Target, a sulfotransferase family protein from unclassified Anaerolineaceae: MTSLRSVMKRLLGGNTFITVVSGLPRSGTSMMMSALRAGGMPLLVDGIREADANNPKGYFEYERVKKLPVGDTEWLKSAEGKALKIISALLEYLPDANQYRVIFMERDIDEILKSQKRMLARSGTKKDDAVSDEDMRRYFQAHLEEVHSLLEARDWLKVTYVSYNDILRNPVREFQRVAKFLEGRVEPALMTAVVDPTLYREKINGDR

Starting nanobody, numbered sequentially along the chain: EVQLVESGGGLVQAGGSLRLSCVASGIINPDNYMAWYRQPPGNERDWVATIDILSIDEADSVKGRFTVSRDNAKNTLYLQMNSLEPEDTATYYCWDDSTKIWGQGTLVTVSS

This is the structural model for those sequences.
């Protein structure tokens, strides 16, 4: 019965959907949020902060998403026609009362781990609990498999997977594909202008 | 089955500190997404802090004052609370995403 309500909303509501940018941390979700904004997509955020090599938290964040596990979902209606960032662990809590277009950012897990380590070392933040790189890789591979399975099984979550590296290599093609996925709600030429591989490397200090 | 037990709550004066513990009594994956939530009297349960293998994040209202951490050897999640304010008065709950289990909560009362 819940699924029927979801189907009826899609048929009657037409193009009303919530755009969700998701993925692992350091997979390019903030880059995608910035590109969507440049392409004319309204964002649901608490605030937009300038990028800081030493403080990546809170950029393009909407804190209320952290309450999804406790059933705080009514606000999602106000996200229709907008984009917000939701980490991959929270996607399972998106109710079928809304329609979602998920842009799931992907990046090589080893590159993510290297990027995280560089960021922590630069900020002086200590992590403890010696979790080996091998254990972390296994955890993320298993987690991504579960998330991918969930995204494919839920028809209220339409998904496209976007490689961080493919954007860097061919941003024109990738952002045209994203714009099509969003039914022309964004201008891909304006999105492309935000992503310059040279500026990205200089800003993140050679995140290779 | 897996149970989460919070402890360390109590009455404290504003400006004081408390350290909450959440001990798992079964097997959980220590690399999983875990979080602290709190429920002020008469209000909804609200997010406080999250930890997973890649990241730590805290609510803006507690950033700089609260620190989440975990000790995998002790199967324990911690919340260090400093510079406590009366607005921090709440029952604090530990949550584990992989098992979908909540603890029973520990009460923190901050007096002015």

All structures and binding effects here come from computation, not experiment.

## Step 1: D57N/A59R

Q: In the binder's CDR2, Asp57 forms a salt bridge with target Lys66, and Ala59 grazes target Glu63. What does D57N/A59R do?

A: It is predicted to be severely damaging, so the parent stays. No reliable binding pose emerges. Losing the salt bridge may matter, but so may the bulky arginine.

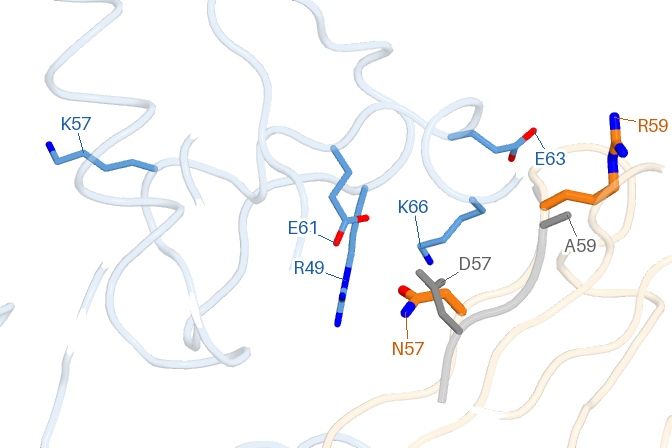
D57N/A59R near target Arg49, Glu61, Glu63 and Lys66, with old side chains gray, new ones orange and target residues blue. Only one of the repeated predictions is pictured each time, with dashes for its possible hydrogen bonds; the text goes by what most predictions agree on, which may be fewer bonds.

## Step 2: S98D

Q: Binder Ser98, in CDR3, makes no lasting target contact. Does S98D matter?

A: It underperforms in silico and is dropped. Aspartate makes no lasting contact either, leaving the loss unexplained.

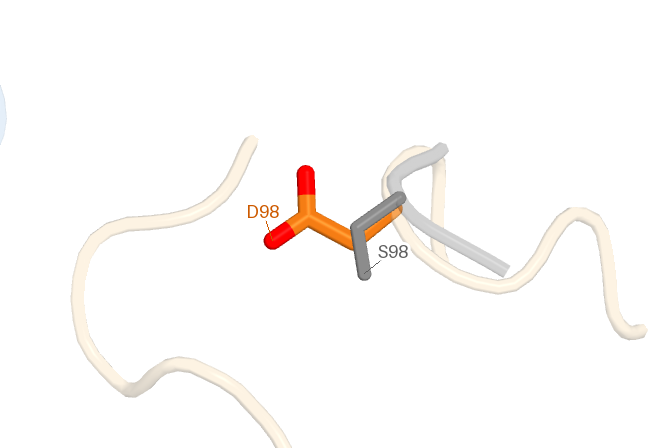
S98D, with no target residue close enough to draw.

## Step 3: D31L

Q: Binder Asp31, in CDR1, rests against target Tyr139. How does D31L fare?

A: It is predicted to strengthen binding and becomes the parent. Leucine touches target Val131, Met136 and Tyr139, while binder Asn29 also reaches Tyr139. This hydrophobic patch probably suits a nonpolar side chain better than a charged one.

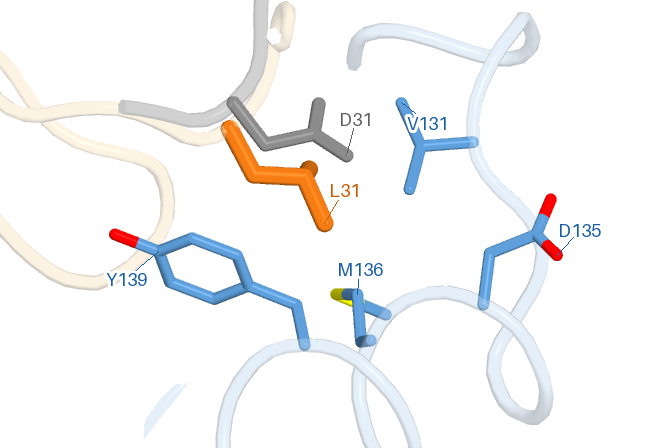
D31L beside target Val131, Asp135, Met136 and Tyr139.

## Step 4: D97Q/S98D

Q: Binder Asp97, in CDR3, hydrogen-bonds to target Tyr93 but lies near the like-charged target Glu92; Ser98 has no steady partner. What follows from D97Q/S98D?

A: The pair is predicted to be advantageous and is kept. Gln97 hydrogen-bonds to target Glu92 and the Ala89 backbone, while Asp98 only brushes Tyr139. Since S98D alone lost ground earlier, relieving the repulsion at 97 is the likelier cause.

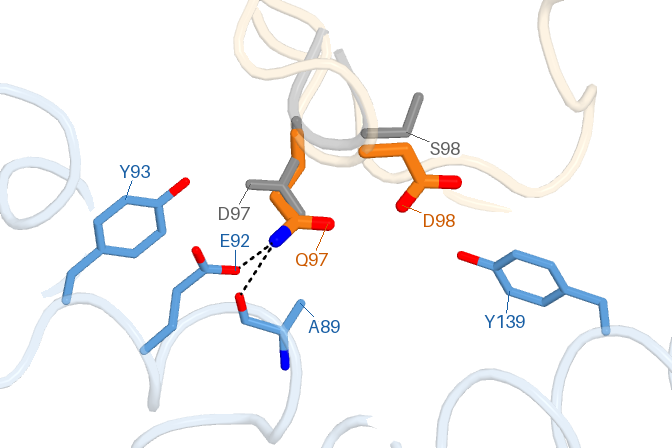
D97Q/S98D with target Ala89, Glu92, Tyr93 and Tyr139.

## Step 5: T50D/Q97L

Q: Binder Thr50, in CDR2, skims target Lys66, and Gln97 bonds to target Ala89 and Glu92. What about T50D/Q97L?

A: It is predicted to be tolerated, without gain, so the parent remains. Asp50 forms a salt bridge with Lys66, and Leu97 trades its hydrogen bonds for packing on Ala89. Gains and losses may cancel.

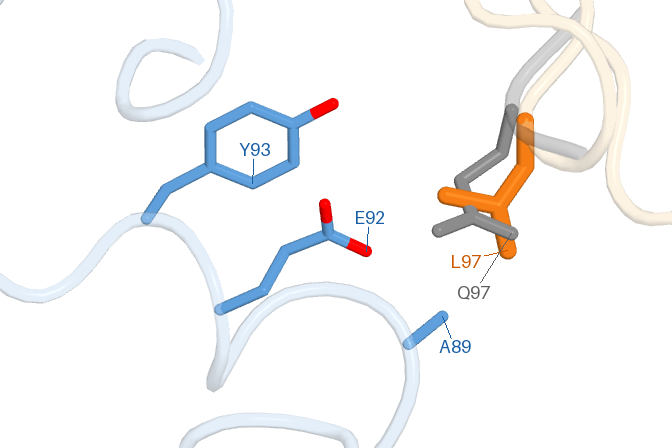
Q97L near target Ala89, Glu92 and Tyr93.

## Step 6: P30L/D57R

Q: Binder Pro30, in CDR1, lies against target Val131, and Asp57 pairs with target Lys66. How does P30L/D57R compare?

A: It is predicted to weaken binding and is discarded. Leu30 hardly reaches Val131. Arg57 exchanges the Lys66 bridge for one with target Glu61, but sits near the positive target Arg49. Either the repulsion or the looser packing could be responsible.

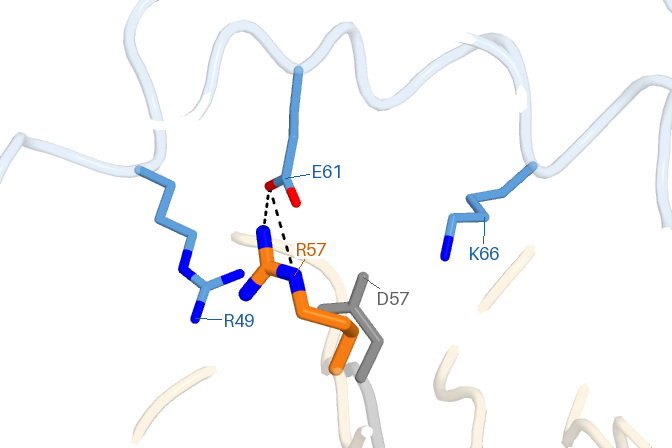
D57R among target Arg49, Glu61 and Lys66.

## Step 7: P30I/Y33W

Q: In CDR1, binder Pro30 touches target Val131, and Tyr33 covers target Ile87 and Ala89. What does P30I/Y33W change?

A: The variant performs about equally in silico and is not adopted. Ile30 holds Val131, and Trp33 keeps both contacts while adding target Leu90. Similar hydrophobic chemistry seems to do a similar job.

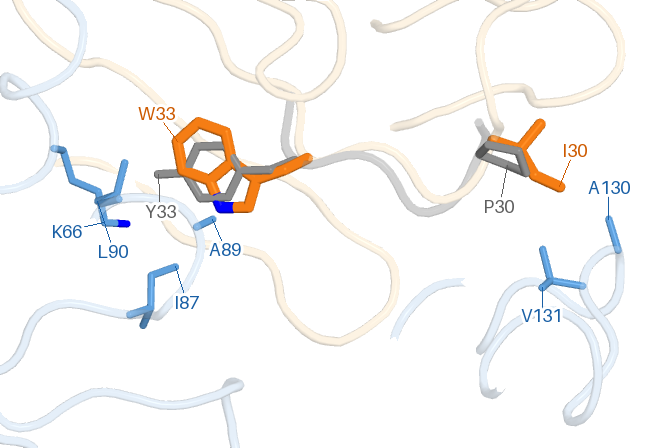
P30I/Y33W with target Ile87, Ala89, Leu90 and Val131.

## Step 8: N32D/L54F/D98N

Q: Binder Asn32 (CDR1) and Asp98 graze target Tyr139, while Leu54 (CDR2) nestles among target Pro25, Ile112, Gln116 and Phe140. What is the effect of N32D/L54F/D98N?

A: It outperforms the parent in silico and replaces it. Asp32 packs against Tyr139 and hydrogen-bonds to it. Phe54 retains leucine's partners, adding target Arg26 and a backbone hydrogen bond to Gln116. Asn98 stays peripheral. A fuller pocket and the new bonds plausibly help, though no substitution is isolated.

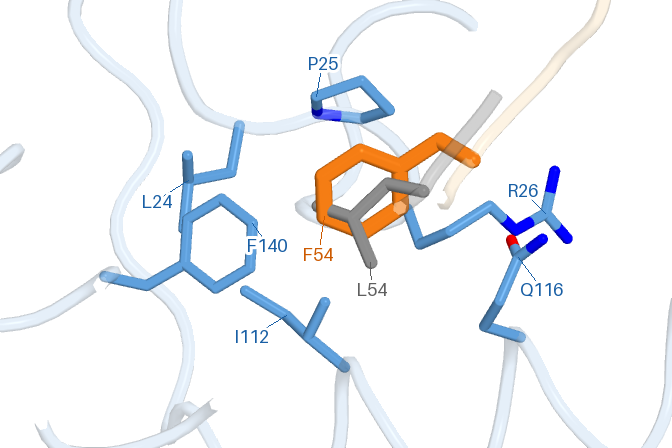
L54F among target Pro25, Arg26, Ile112, Gln116 and Phe140.

## Step 9: D32S/F54Q/D57S

Q: Binder Asp32 bonds to target Tyr139, Phe54 occupies the pocket by target Phe140, and Asp57 now bridges target Arg49 and Lys66. How does D32S/F54Q/D57S perform?

A: Binding is predicted to weaken sharply, and the parent stands. The pose shifts: Ser32 loses Tyr139, Gln54 loses Ile112, Gln116 and Phe140, and Ser57 keeps just a hydrogen bond to Lys66. Three anchors deteriorate together, so their shares cannot be separated.

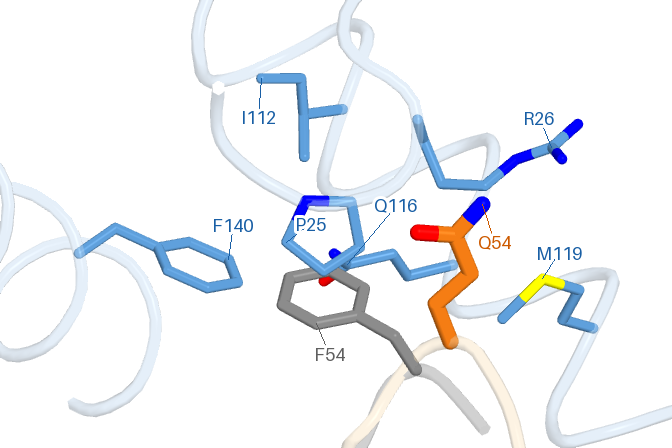
F54Q with target Pro25, Arg26, Ile112, Gln116, Met119 and Phe140.

## Step 10: N29W/F54I

Q: Binder Asn29, in CDR1, leans on target Tyr139, and Phe54 reaches target Ile112 and Phe140. What results from N29W/F54I?

A: It is predicted to be damaging and is set aside. Trp29 adds contact with target Asp135. Ile54 gives up Ile112 and Phe140 for target Met119 and Leu120, and binder Ile53 loses its backbone bond to target Gln116. Branched isoleucine may fit this pocket poorly.

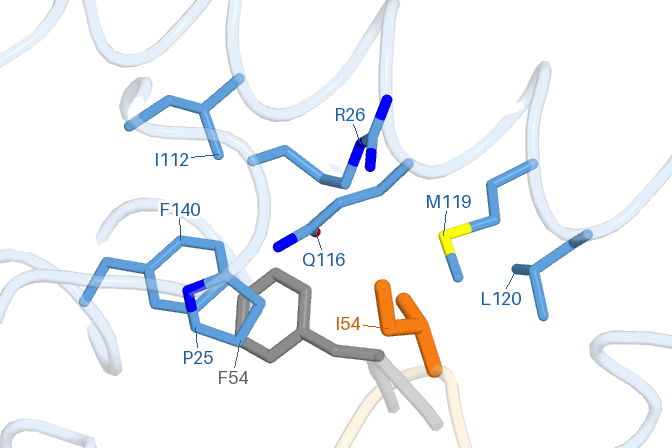
F54I with target Pro25, Ile112, Gln116, Met119, Leu120 and Phe140.

## Step 11: T50E/I53M

Q: Binder Thr50 lightly touches target Lys66; Ile53, in CDR2, contacts target Phe140 and bonds through its backbone to target Gln116. What happens with T50E/I53M?

A: It underperforms badly in silico and is rejected. Met53 keeps those contacts and adds target Tyr139. Glu50 pairs with Lys66, while binder Asp57 loses that bridge. The shorter Asp50 was tolerated, so glutamate's reach may displace Asp57, although methionine could also contribute.

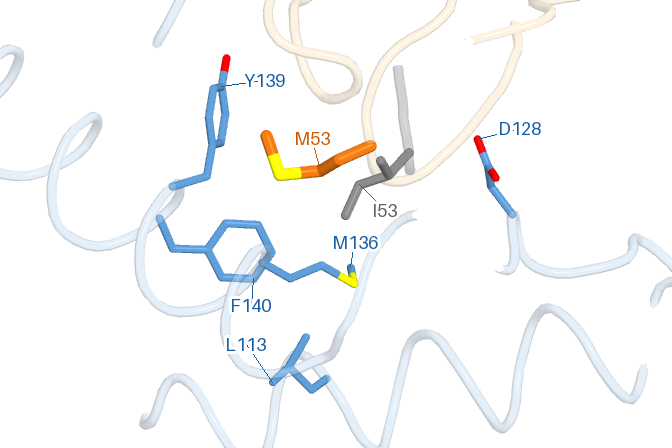
I53M near target Met136, Tyr139 and Phe140.

## Step 12: N29S

Q: Binder Asn29 sits against target Tyr139. Does N29S make a difference?

A: It is predicted to be neutral, and the parent is retained. Serine scarcely touches Tyr139, suggesting that this contact contributes little.

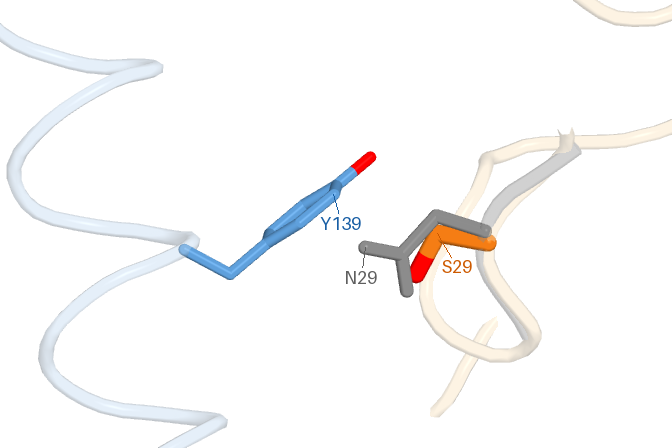
N29S beside target Tyr139.

## Step 13: L31I/D32N/F54I

Q: Binder Leu31 spans target Val131, Met136 and Tyr139, Asp32 bonds to Tyr139, and Phe54 fills its pocket. Where does L31I/D32N/F54I land?

A: Weaker binding is predicted, so it is not kept. Ile31 swaps Val131 for target Phe140, Asn32 loses the hydrogen bond, and Ile54 touches only target Gln116 and Leu120. Both Ile54 variants lose pocket contacts, consistent with a poor fit, though neither tests it alone.

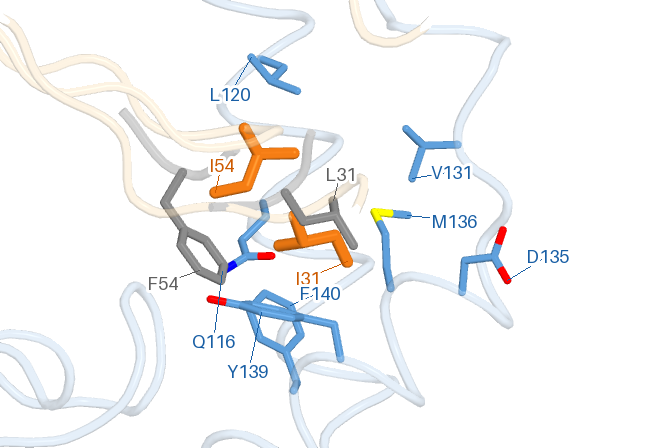
L31I/F54I with target Gln116, Leu120, Val131, Met136, Tyr139 and Phe140.

## Step 14: L31H/Y33V

Q: Binder Leu31 touches target Val131, Met136 and Tyr139, and Tyr33 covers target Ile87, Ala89 and Leu90. What comes of L31H/Y33V?

A: It is predicted to be highly damaging, leaving the parent in place. His31 gains a backbone bond to Tyr139 but loses Met136, Val33 loses all three partners, and binder Asp32 no longer bonds to Tyr139. Valine is probably too small for a site where tryptophan was tolerated; histidine's polarity may add to the cost.

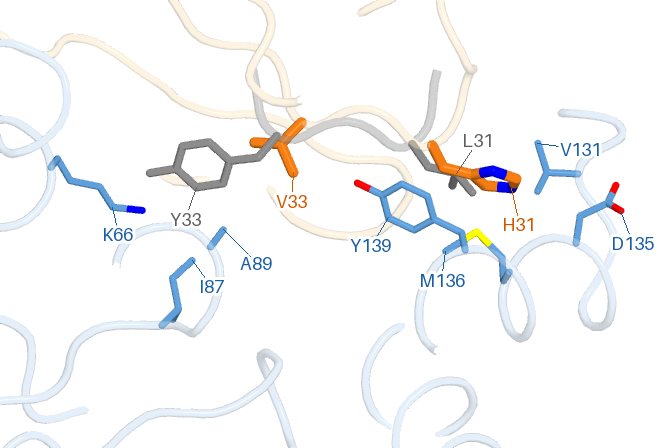
L31H/Y33V with target Ile87, Ala89, Val131, Met136 and Tyr139.

## Step 15: N29W/K100M

Q: Binder Asn29 contacts target Tyr139, while Lys100, in CDR3, forms a salt bridge with target Glu92 and lies along target Tyr93. How does N29W/K100M do?

A: It greatly underperforms in silico, yields no dependable pose and is dropped. Trp29 still allowed a pose in step 10, which points toward the lost lysine charge without proving it.

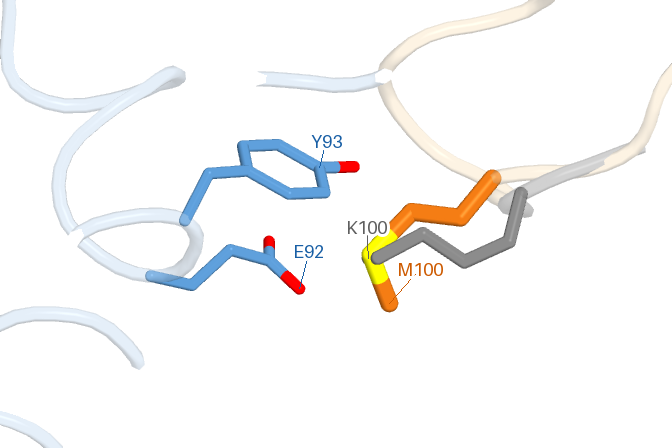
K100M, overlaid on the parent's pose, near target Glu92 and Tyr93.

## What the target favors

The best design comes from step 8 and carries D31L/N32D/L54F/D97Q/S98N. It far outperforms the start in silico, with a confidently predicted interface.

Final sequence: EVQLVESGGGLVQAGGSLRLSCVASGIINPLDYMAWYRQPPGNERDWVATIDIFSIDEADSVKGRFTVSRDNAKNTLYLQMNSLEPEDTATYYCWDQNTKIWGQGTLVTVSS

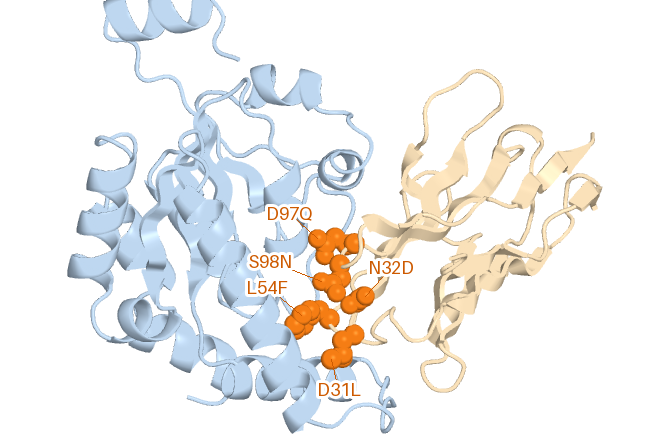
The final complex, target pale blue and binder pale orange, with side chains that differ from the start as orange spheres.

The predictions favor hydrophobic anchors: leucine at binder position 31 against target Val131, Met136 and Tyr139, a large aromatic at 33 over target Ile87, Ala89 and Leu90, and phenylalanine at 54 among target Pro25, Ile112 and Phe140. Around these, they favor binder Asp32 bonding to target Tyr139, Asp57 facing target Arg49 and Lys66, and Lys100 with an uncharged residue 97 beside target Glu92. Binder Tyr37, Arg45, Asp46, Trp47, Trp95 and Trp102 contact the target between Glu63 and Val70, but were never varied.

They disfavor a small residue at 33, glutamine or isoleucine at 54, glutamate at 50 together with methionine at 53, and removing the charges at 57 or 100. These warnings rest on combined substitutions, so each position's share remains an inference.